How can a small protein hold a surface that sets greasy side chains beside charged and polar ones? The target here is CheW from Bacillota, an adaptor protein in bacterial chemotaxis. Its site offers oily isoleucine, leucine and valine, but also positively charged arginine and lysine. A binder must cover the first without leaving the second unpaired.

Target sequence: MKKVAEKQFVVFKLGDEYYGFDILNIQEITRYQKPTLLPNMPDYMEGIINLRGNIIPVINLRKKFNMHEGQVTEESRIIVADVHQQKIGILVDAVSRVAKINEEEIEAYQETDLDYKARYISGLAKKENEIIILLNPYILIGESQTAVGV

Starting binder, a 70-residue minibinder: YSNKNYSVLIVEDGYMVVKNKKGVYAEIEADLKNIDEDNLEEFVEFDEELTEEQKKEIIELMKKALKEYQ

This is the structural model for those sequences.
């Protein structure tokens, strides 16, 4: 069925939770590269990586979301998002799959002051008896660029 | 993995998509380790609004991405 409402999301893990980014915002997914630390970066910034000549800042979503710091494993990935003509790497515990999600399967998430990550959430999807937390990369990446500032 | 019209994203070993900022134009949902240039076209699912010339461009881009994947 061809509908504009069906979107594809790259599903990834942080801890025991599943999250999704709209596939149209993702340039590539690469294996972990240890970032180069820079002085005066925010806590959630892991550093920068050189990806085929591009210098890309990498953020740690566990730290951004005030989660327990995980360990990098063979399953760790850096999702490179391209939003606002800017590229940013996002360190995640693992990339699971691509999910095709209809607009009808997306439930709205109401932002509250009690949920630190709520403003980054664009919706919730239920697939295969699991909940996928859909993130808005525009807000996430925009804040990271502002923090780096000139 | 891109040209001026499209970019290719490979997700793990089981998914390849050709897209741009406007949308998805083609995909393969299969184990990429079992696909080569000779059989790649058998696995591709195209957007139904593509011209034959667009399909050829996309196929060539997917073949390039597959070679670099391994």
């Amino acid at each position: 069925m061809k509908k504009v409402a069906e979107k594809q999301f790259v599903v990834f893990k942080l801890g025991d939770e599943y999250y999704g980014f709209d596939i149209l915002n993702i340039q590539e997914i690469t294996r972990y590269q240890k970032p180069t630390l820079l002085p005066n970066m925010p806590d959630y910034m892991e550093g920068i990586i050189n990806l085929r000549g591009n210098i890309i800042p990498v953020i740690n979503l566990r730290k951004k979301f005030n989660m327990h710091e995980g360990q990098v494993t063979e399953e760790s990935r850096i999702i490179v998002a391209d939003v606002h003509q800017q590229k940013i790497g996002i360190l995640v515990d693992a990339v699971s799959r691509v999910a095709k999600i209809n607009e009808e399967e997306i439930e709205a998430y109401q932002e509250t002051d009690l949920d630190y990550k709520a403003r980054y959430i664009s919706g919730l999807a239920k697939k295969e008896n699991e909940i996928i937390i859909l993130l808005n990369p525009y807000i996430l990446i925009g804040e990271s660029q502002t923090a780096v500032g000139v | 993995y891109s040209n001026k019209n499209y970019s290719v994203l490979i997700v793990e070993d089981g998914y390849m998509v050709v897209k741009n900022k406007k949308g998805v134009y083609a995909e393969i949902e299969a184990d990429l380790k079992n696909i080569d240039e000779d059989n790649l076209e058998e696995f591709v699912e195209f957007d139904e609004e593509l011209t034959e010339e667009q399909k050829k461009e996309i196929i060539e881009l997917m073949k390039k991405a597959l070679k670099e994947y391994q």

Structures and outcomes alike are computed, from predicted complexes judged at the interface, not measured. Whether any design really binds is unknown.

In the starting model, binder L9 and V11 on strand 1 and V17 and K19 on strand 2 cover target residues including I23, I26, I29 and V98. Binder E12 pairs with target R77, and binder E27 and E29 with target K100. Each variant below is built on the parent, the best design so far, and replaces it only if predicted to bind better.

### Y15K + N20E

What if two strand 2 residues change, tyrosine 15 to lysine and asparagine 20 to glutamate?

Prediction: The pair is predicted to bind much worse. In the parent, Y15 hydrogen-bonds to target Q8 and lies against target V98, while N20 only grazes target L24. The variant has no reliably placed complex, so its new contacts can't be read. Lysine probably suits V98 less well than an aromatic ring does.

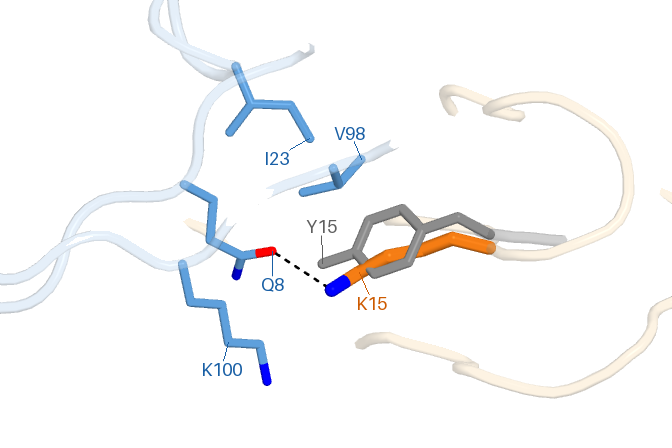
Close-up of Y15K, old side chain gray, new one orange, and target residues Q8, I23, V98 and K100 blue. The close-ups each come from a single predicted structure, whose polar contacts are dashed; only those that persist from model to model count as bonds in the text.

### L9Q + E12K + E29Q

What if strand 1 gets a polar L9Q, the following loop E12K, and strand 3 E29Q?

Prediction: Together these are expected to hurt badly. The parent's L9 nestles against target I23, I26 and E28; E12 forms a salt bridge with target R77 and touches V95; E29 pairs with target K100. The model no longer settles on a dependable pose. A likely factor is charge: K12 would bring a positive group towards positive R77.

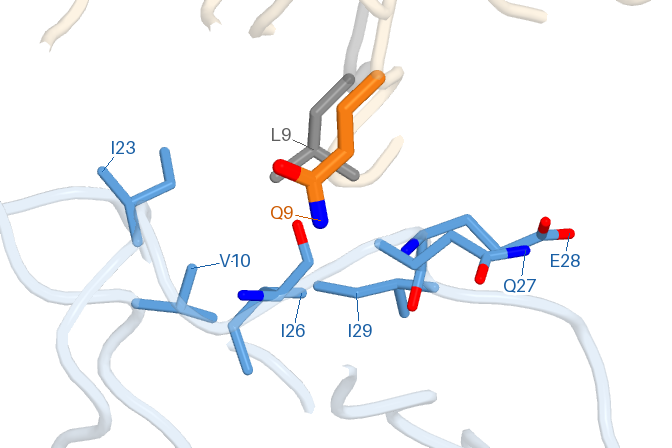
Close-up of L9Q with target residues V10, I23, I26, Q27, E28 and I29.

### V11Y + G23A + V24F

Can larger side chains serve at V11 on strand 1 and at G23 and V24 on strand 3?

Prediction: This variant is predicted to diminish binding greatly. V11 sits against target I29 and V98 in the parent, whereas G23 and V24 make only light contacts, G23 with target L24 and V24 with Q8, I23 and L24. The new complex is not placed with confidence. Added bulk may fit poorly here, but the three substitutions can't be separated.

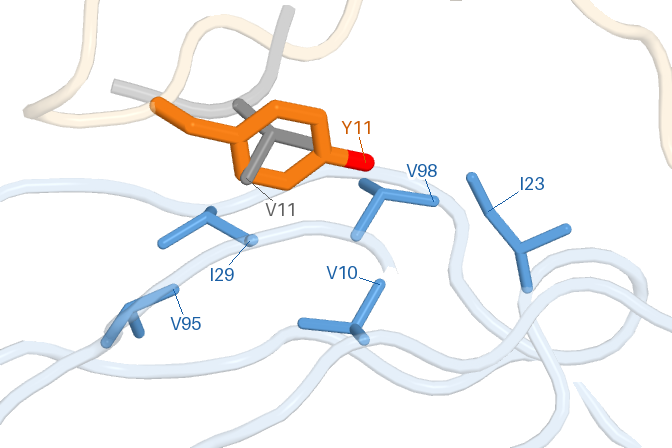
Close-up of V11Y with target residues V10, I23, I29, V95 and V98.

### S2R + E49D + K64E

What do three substitutions away from the main contacts do: S2R and E49D in loops, K64E on helix 1?

Prediction: The variant is predicted to bind better and becomes the parent. None of the three original residues holds a steady target contact. R2 now lightly touches target Q27 and D82; D49 and E64 still reach nothing. Meanwhile Y15 loses its hydrogen bond to Q8 and E29 its salt bridge with K100, so the contacts don't explain the gain.

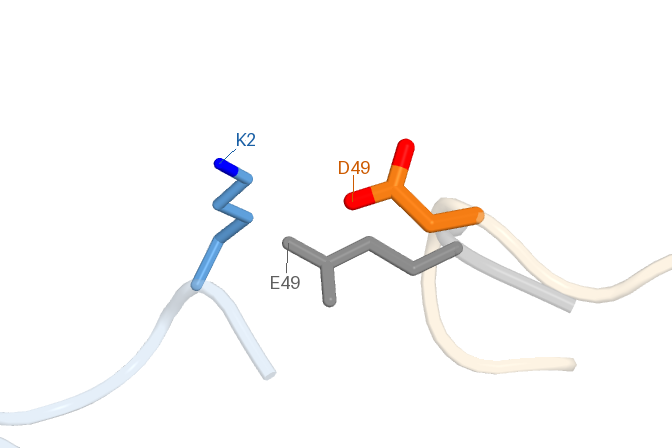
Close-up of E49D with target residue K2.

### V17F + K21H

Does a phenylalanine in place of V17 on strand 2 help, alongside K21H in the next loop?

Prediction: Binding is predicted to stay about the same, and the parent is kept. V17 covers target I23; F17 reaches Q8 and V98 as well. Position 21 grazes L24 either way. Y15 also gains contact with target R97 and a hydrogen bond to the V98 backbone, and V24 now meets I23. More contact doesn't bring a better prediction here, and the contacts don't say why.

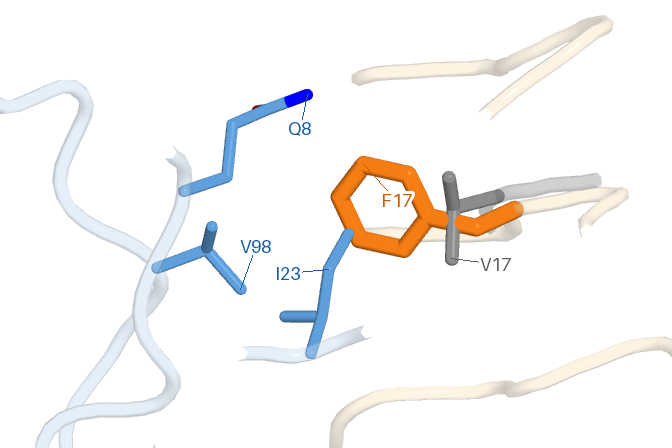
Close-up of V17F with target residues Q8, I23 and V98.

### E12A + V24E + E27D

What if E12 loses its charge, V24 gains one, and E27 on strand 3 becomes the shorter aspartate?

Prediction: Binding is predicted to drop sharply. A12 keeps only a faint touch on target V95 and S96, without the salt bridge to R77. E24 adds a hydrogen bond to Q8, and Y15 regains one there, but D27 no longer reaches K100. Losing two charge pairs plausibly outweighs the new polar contacts.

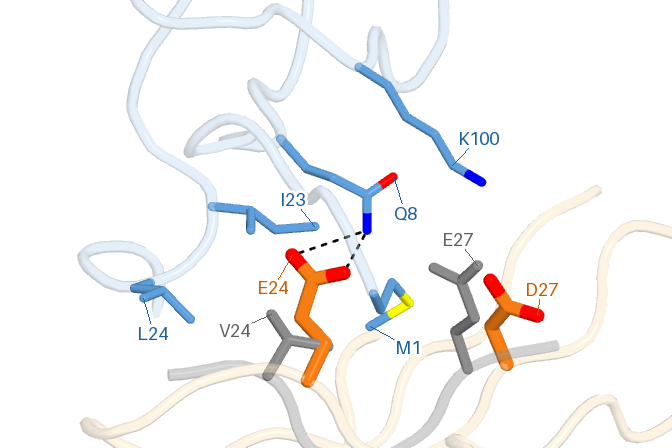
Close-up of V24E and E27D with target residues M1, Q8, I23, L24 and K100.

### E12F + D47H

Can an aromatic ring replace the acid at loop position 12, with D47H in another loop?

Prediction: The substitutions are expected to hurt, though less severely than many others here. E12's salt bridge with target R77 and its contact with V95 give way to F12 lying against R97. D47 brushes target K2, and H47 brushes Q8 instead. A ring can't replace the acid's charge, which may matter beside R77.

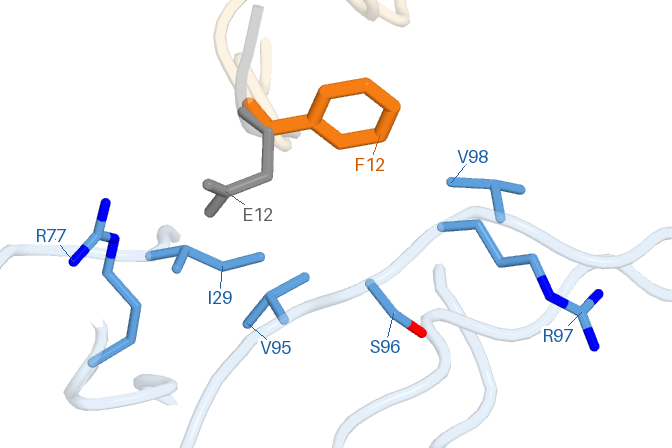
Close-up of E12F with target residues I29, R77, V95, S96, R97 and V98.

### L9A + K21L + K22E

How much does the design depend on a large side chain at L9, if K21L and K22E change the loop after strand 2 too?

Prediction: This variant is predicted to bind much worse. L9 fills against target I23, I26 and E28; K21 and K22 each touch L24 only lightly. With all three replaced, the pose is too uncertain to interpret. Alanine's smaller surface is a reasonable suspect, though not an isolated one.

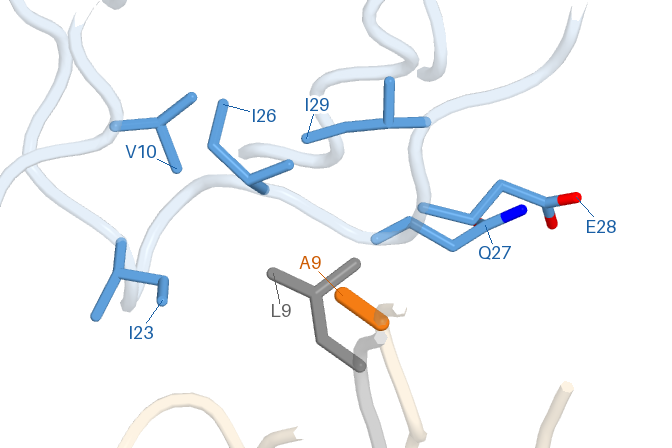
Close-up of L9A with target residues V10, I23, I26, Q27, E28 and I29.

### L9F + E12K + D49E

And a larger oily residue at L9, with E12K and a return to glutamate at 49?

Prediction: Binding is predicted to fall steeply. F9 actually touches more of the target than L9 does, adding Q27 and I29 to I23, I26 and E28. K12, however, loses the pairing with target R77 and only skims V95 and S96. Residue 49 contacts nothing before or after. Reversing the charge beside R77 is a likely contributor.

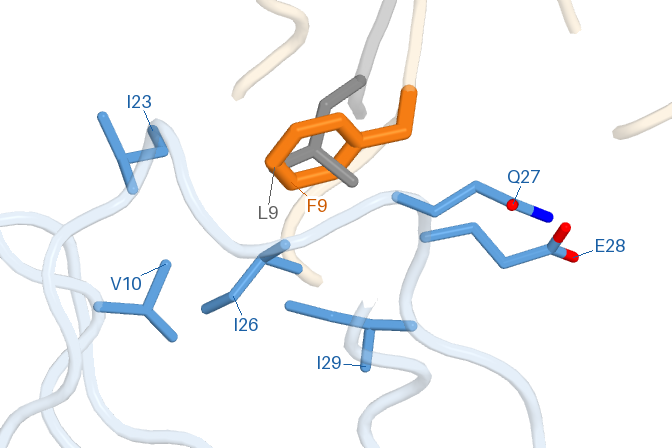
Close-up of L9F with target residues V10, I23, I26, Q27, E28 and I29.

### K19L + E27R + E48I

What if K19 on strand 2 turns oily, E27 on strand 3 turns positive, and E48 in a loop becomes isoleucine?

Prediction: The three are expected to hurt badly. L19 still covers target I23 and L24 but drops K19's hydrogen bonds to the I23 and I26 backbone. R27 crowds K100, where E27 had formed a salt bridge, though E29 now pairs with that lysine. E48's faint touch on K2 disappears. Like charges at K100 probably count against the variant.

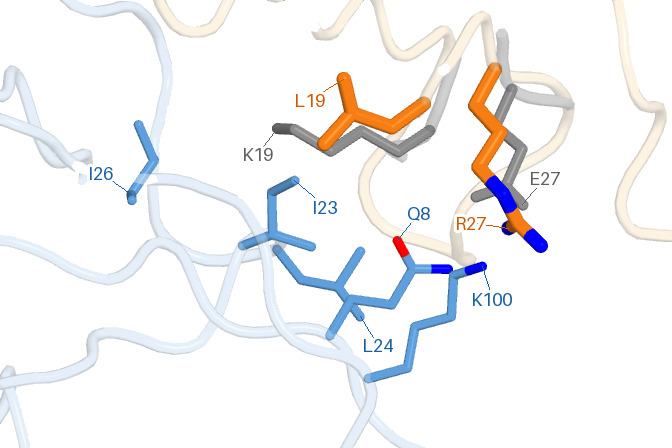
Close-up of K19L and E27R with target residues Q8, I23, L24, I26 and K100.

### L9Y + K19W

Do two aromatic residues, at L9 and K19, grip the site?

Prediction: The pair is predicted to diminish binding greatly, and the whole pose shifts. Y9 leaves I23, I26 and E28 for target I29 and V95, with a hydrogen bond to R77. W19 keeps the hydrogen bonds to the I23 and I26 backbone and touches I23 and E28. R2 gains contact with Q27 but nears target R52, a like charge. V11 loses I29 and V98, and E12 loses R77, so the new contacts come at the cost of established ones.

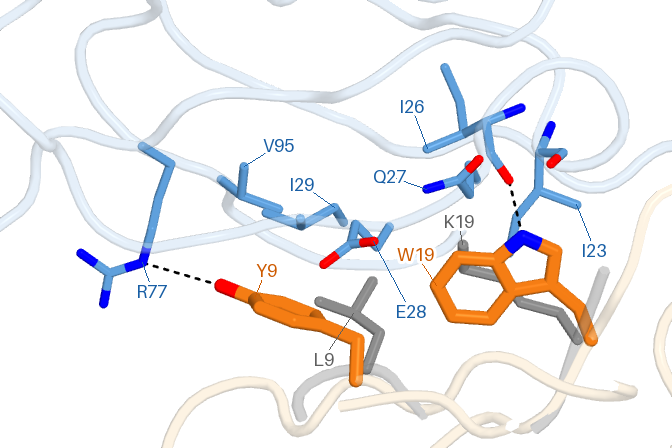
Close-up of L9Y and K19W, the old binder laid onto the new pose, with target residues I23, I26, Q27, E28, I29, R77 and V95.

### G14K + V17F + I35V

What does V17F do in different company, with G14K on strand 2 and I35V in a loop?

Prediction: This variant is predicted to bind better and becomes the parent. F17 again spreads from target I23 to Q8 and V98, Y15 again gains R97 and the V98 backbone, and V24 meets I23. Positions 14 and 35 touch nothing steadily. V17F made the same contacts beside K21H without a gain, so it can't claim the credit alone.

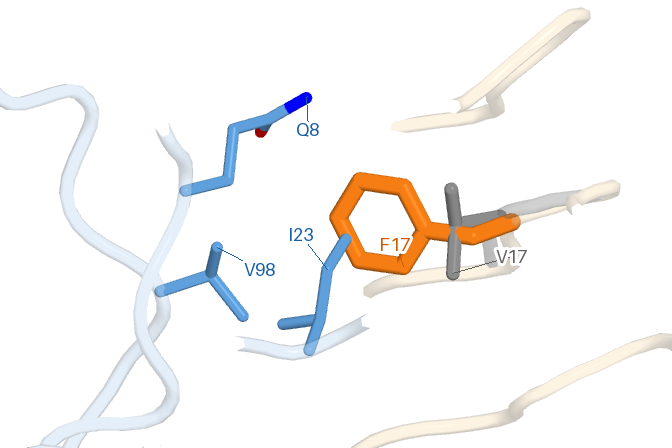
Close-up of V17F with target residues Q8, I23 and V98.

### Y1M + Y6F

Can two loop substitutions near the start of the chain, Y1M and Y6F, matter?

Prediction: They are predicted to boost binding, and the variant becomes the parent. Neither position has a steady target contact before or after, so the interface offers no explanation.

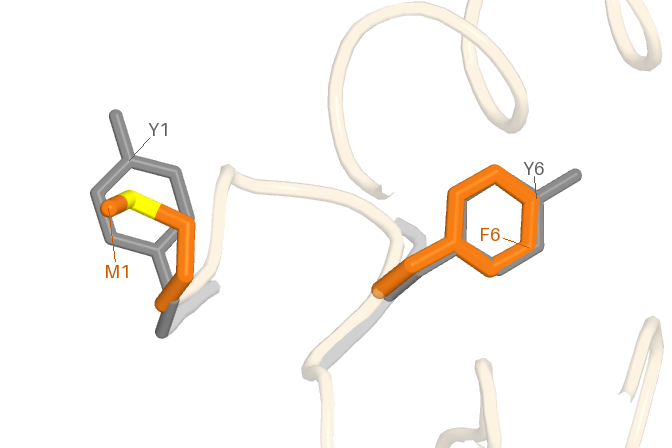
Close-up of Y1M and Y6F, with no target residue close enough to be drawn.

### L9S + F17Y + E27Y

What if L9 becomes a small polar serine, while F17 and E27 both become tyrosine?

Prediction: Binding is predicted to be much worse. S9 swaps oily contact for hydrogen bonds to the I26 and Q27 backbone. Y17 covers the same Q8, I23 and V98 as F17. Y27 hydrogen-bonds to target K100 but gives up the salt bridge and the bond to Q8; E29 picks up a K100 salt bridge. Y15 loses its V98 backbone bond and V24 loses I23. Serine's small, polar side chain probably covers the oily patch poorly.

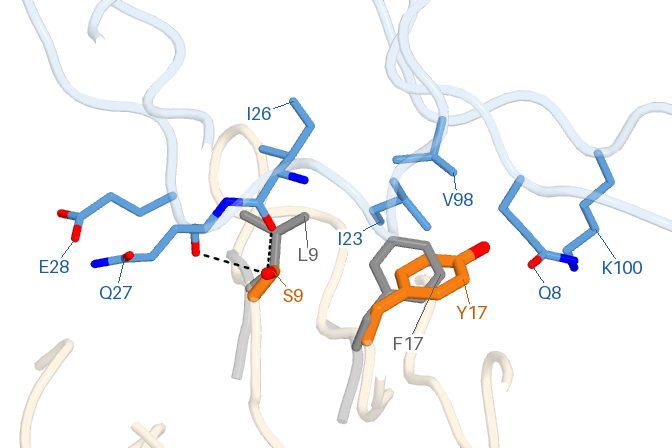
Close-up of F17Y and L9S with target residues Q8, I23, I26, Q27, E28, V98 and K100.

### Y15K + K21D + E27Y

How does Y15K fare in this newer parent, joined by K21D and E27Y?

Prediction: The variant is expected to hurt binding badly. K15 keeps target V98 but loses R97 and the V98 backbone bond. K21's hydrogen bond to the D82 backbone becomes D21's glancing touch on L24. Y27 merely skims K100, where E27 had a salt bridge as well as a bond to Q8. Losing the acid opposite K100 is one plausible cause.

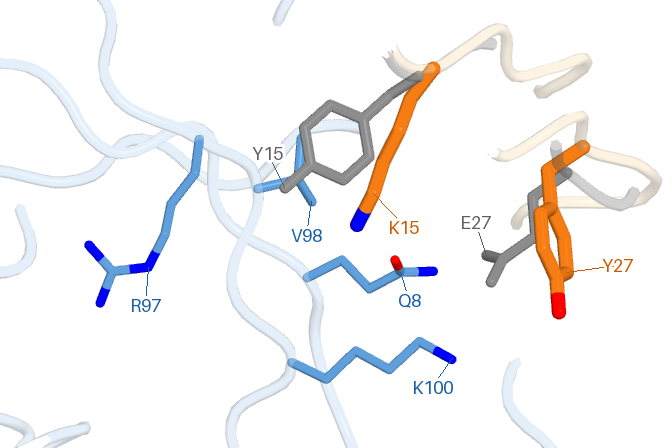
Close-up of Y15K and E27Y with target residues Q8, R97, V98 and K100.

### V11M + E12W + K19M

Can bulkier or oilier residues take over at V11, E12 and K19 together?

Prediction: The trio is predicted to bind much worse. The parent loses V11's fit against I29 and V98, E12's salt bridge with R77, and K19's hydrogen bonds to the I23 and I26 backbone, and no trustworthy pose replaces them. Neither tryptophan nor methionine carries the charge it displaces, which may contribute.

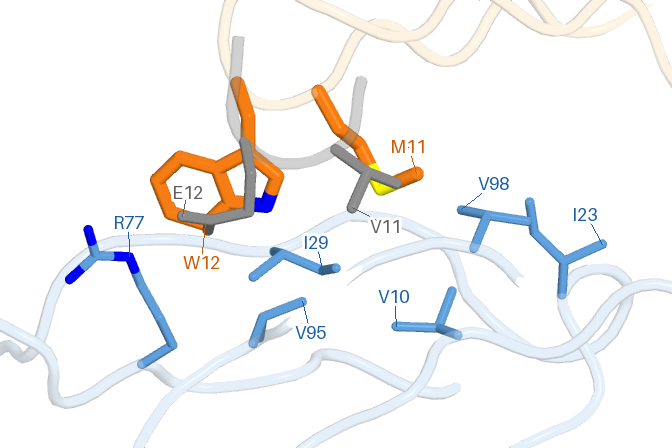
Close-up of E12W and V11M with target residues V10, I23, I29, R77, V95 and V98.

### L9A + G23N + V24L

What if L9 shrinks to alanine while strand 3 takes G23N and V24L?

Prediction: Binding is predicted to fall sharply. A9 barely meets Q27 and E28, leaving I23 and I26. N23 still grazes L24, and L24 of the binder adds target Q8 to I23. K14, K19 and E29 gain polar contacts, but Y15 loses R97 and the V98 backbone, and F17 loses Q8. Alanine is probably too small to cover the oily patch.

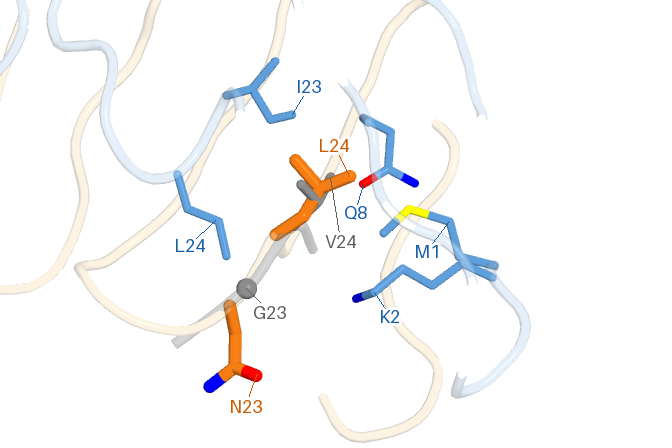
Close-up of V24L and G23N with target residues M1, K2, Q8, I23 and L24.

### What the site wants

Which design leads after all this? It is the Y1M + Y6F variant, which also carries the substitutions from the two earlier gains. It is predicted to bind much better than the start.

Final binder: MRNKNFSVLIVEDKYMFVKNKKGVYAEIEADLKNVDEDNLEEFVEFDEDLTEEQKKEIIELMKEALKEYQ

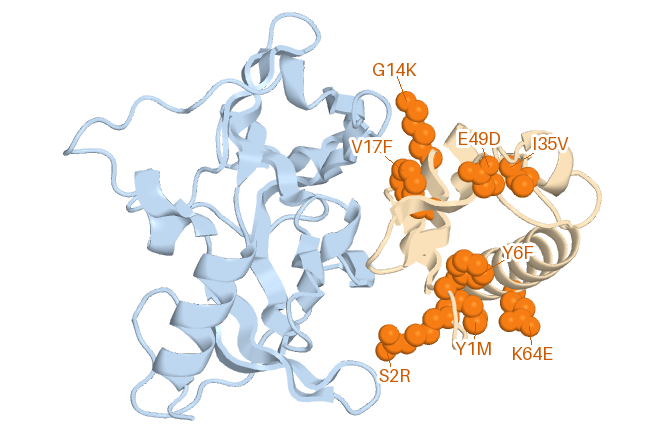
The whole final complex, target pale blue and binder pale orange, with side chains that differ from the start as orange spheres.

What should a binder bring to this target? The predictions favor leucine at 9, over target I23 and I26: polar, smaller and aromatic replacements all sit in much worse variants, though always with other substitutions. They favor valine at 11, against I29 and V98, and at 24, near I23. Phenylalanine at 17 broadens contact, but its benefit depends on its company or remains unproven.

Charge needs matching. Glutamate at 12 faces R77, and glutamate at 27 faces K100; every replacement tried at either comes with a worse prediction. Lysine at 19 combines oily contact with backbone hydrogen bonds, and tyrosine at 15 suits V98 and R97 better than lysine appears to. Position 21 is less clear: histidine came with no change, leucine and aspartate with large losses in mixed company.

The predictions advise against placing positive charge by R77 or K100, and against trading these anchors for extra contact elsewhere. Substitutions away from the interface can also accompany gains, for reasons the contacts don't show.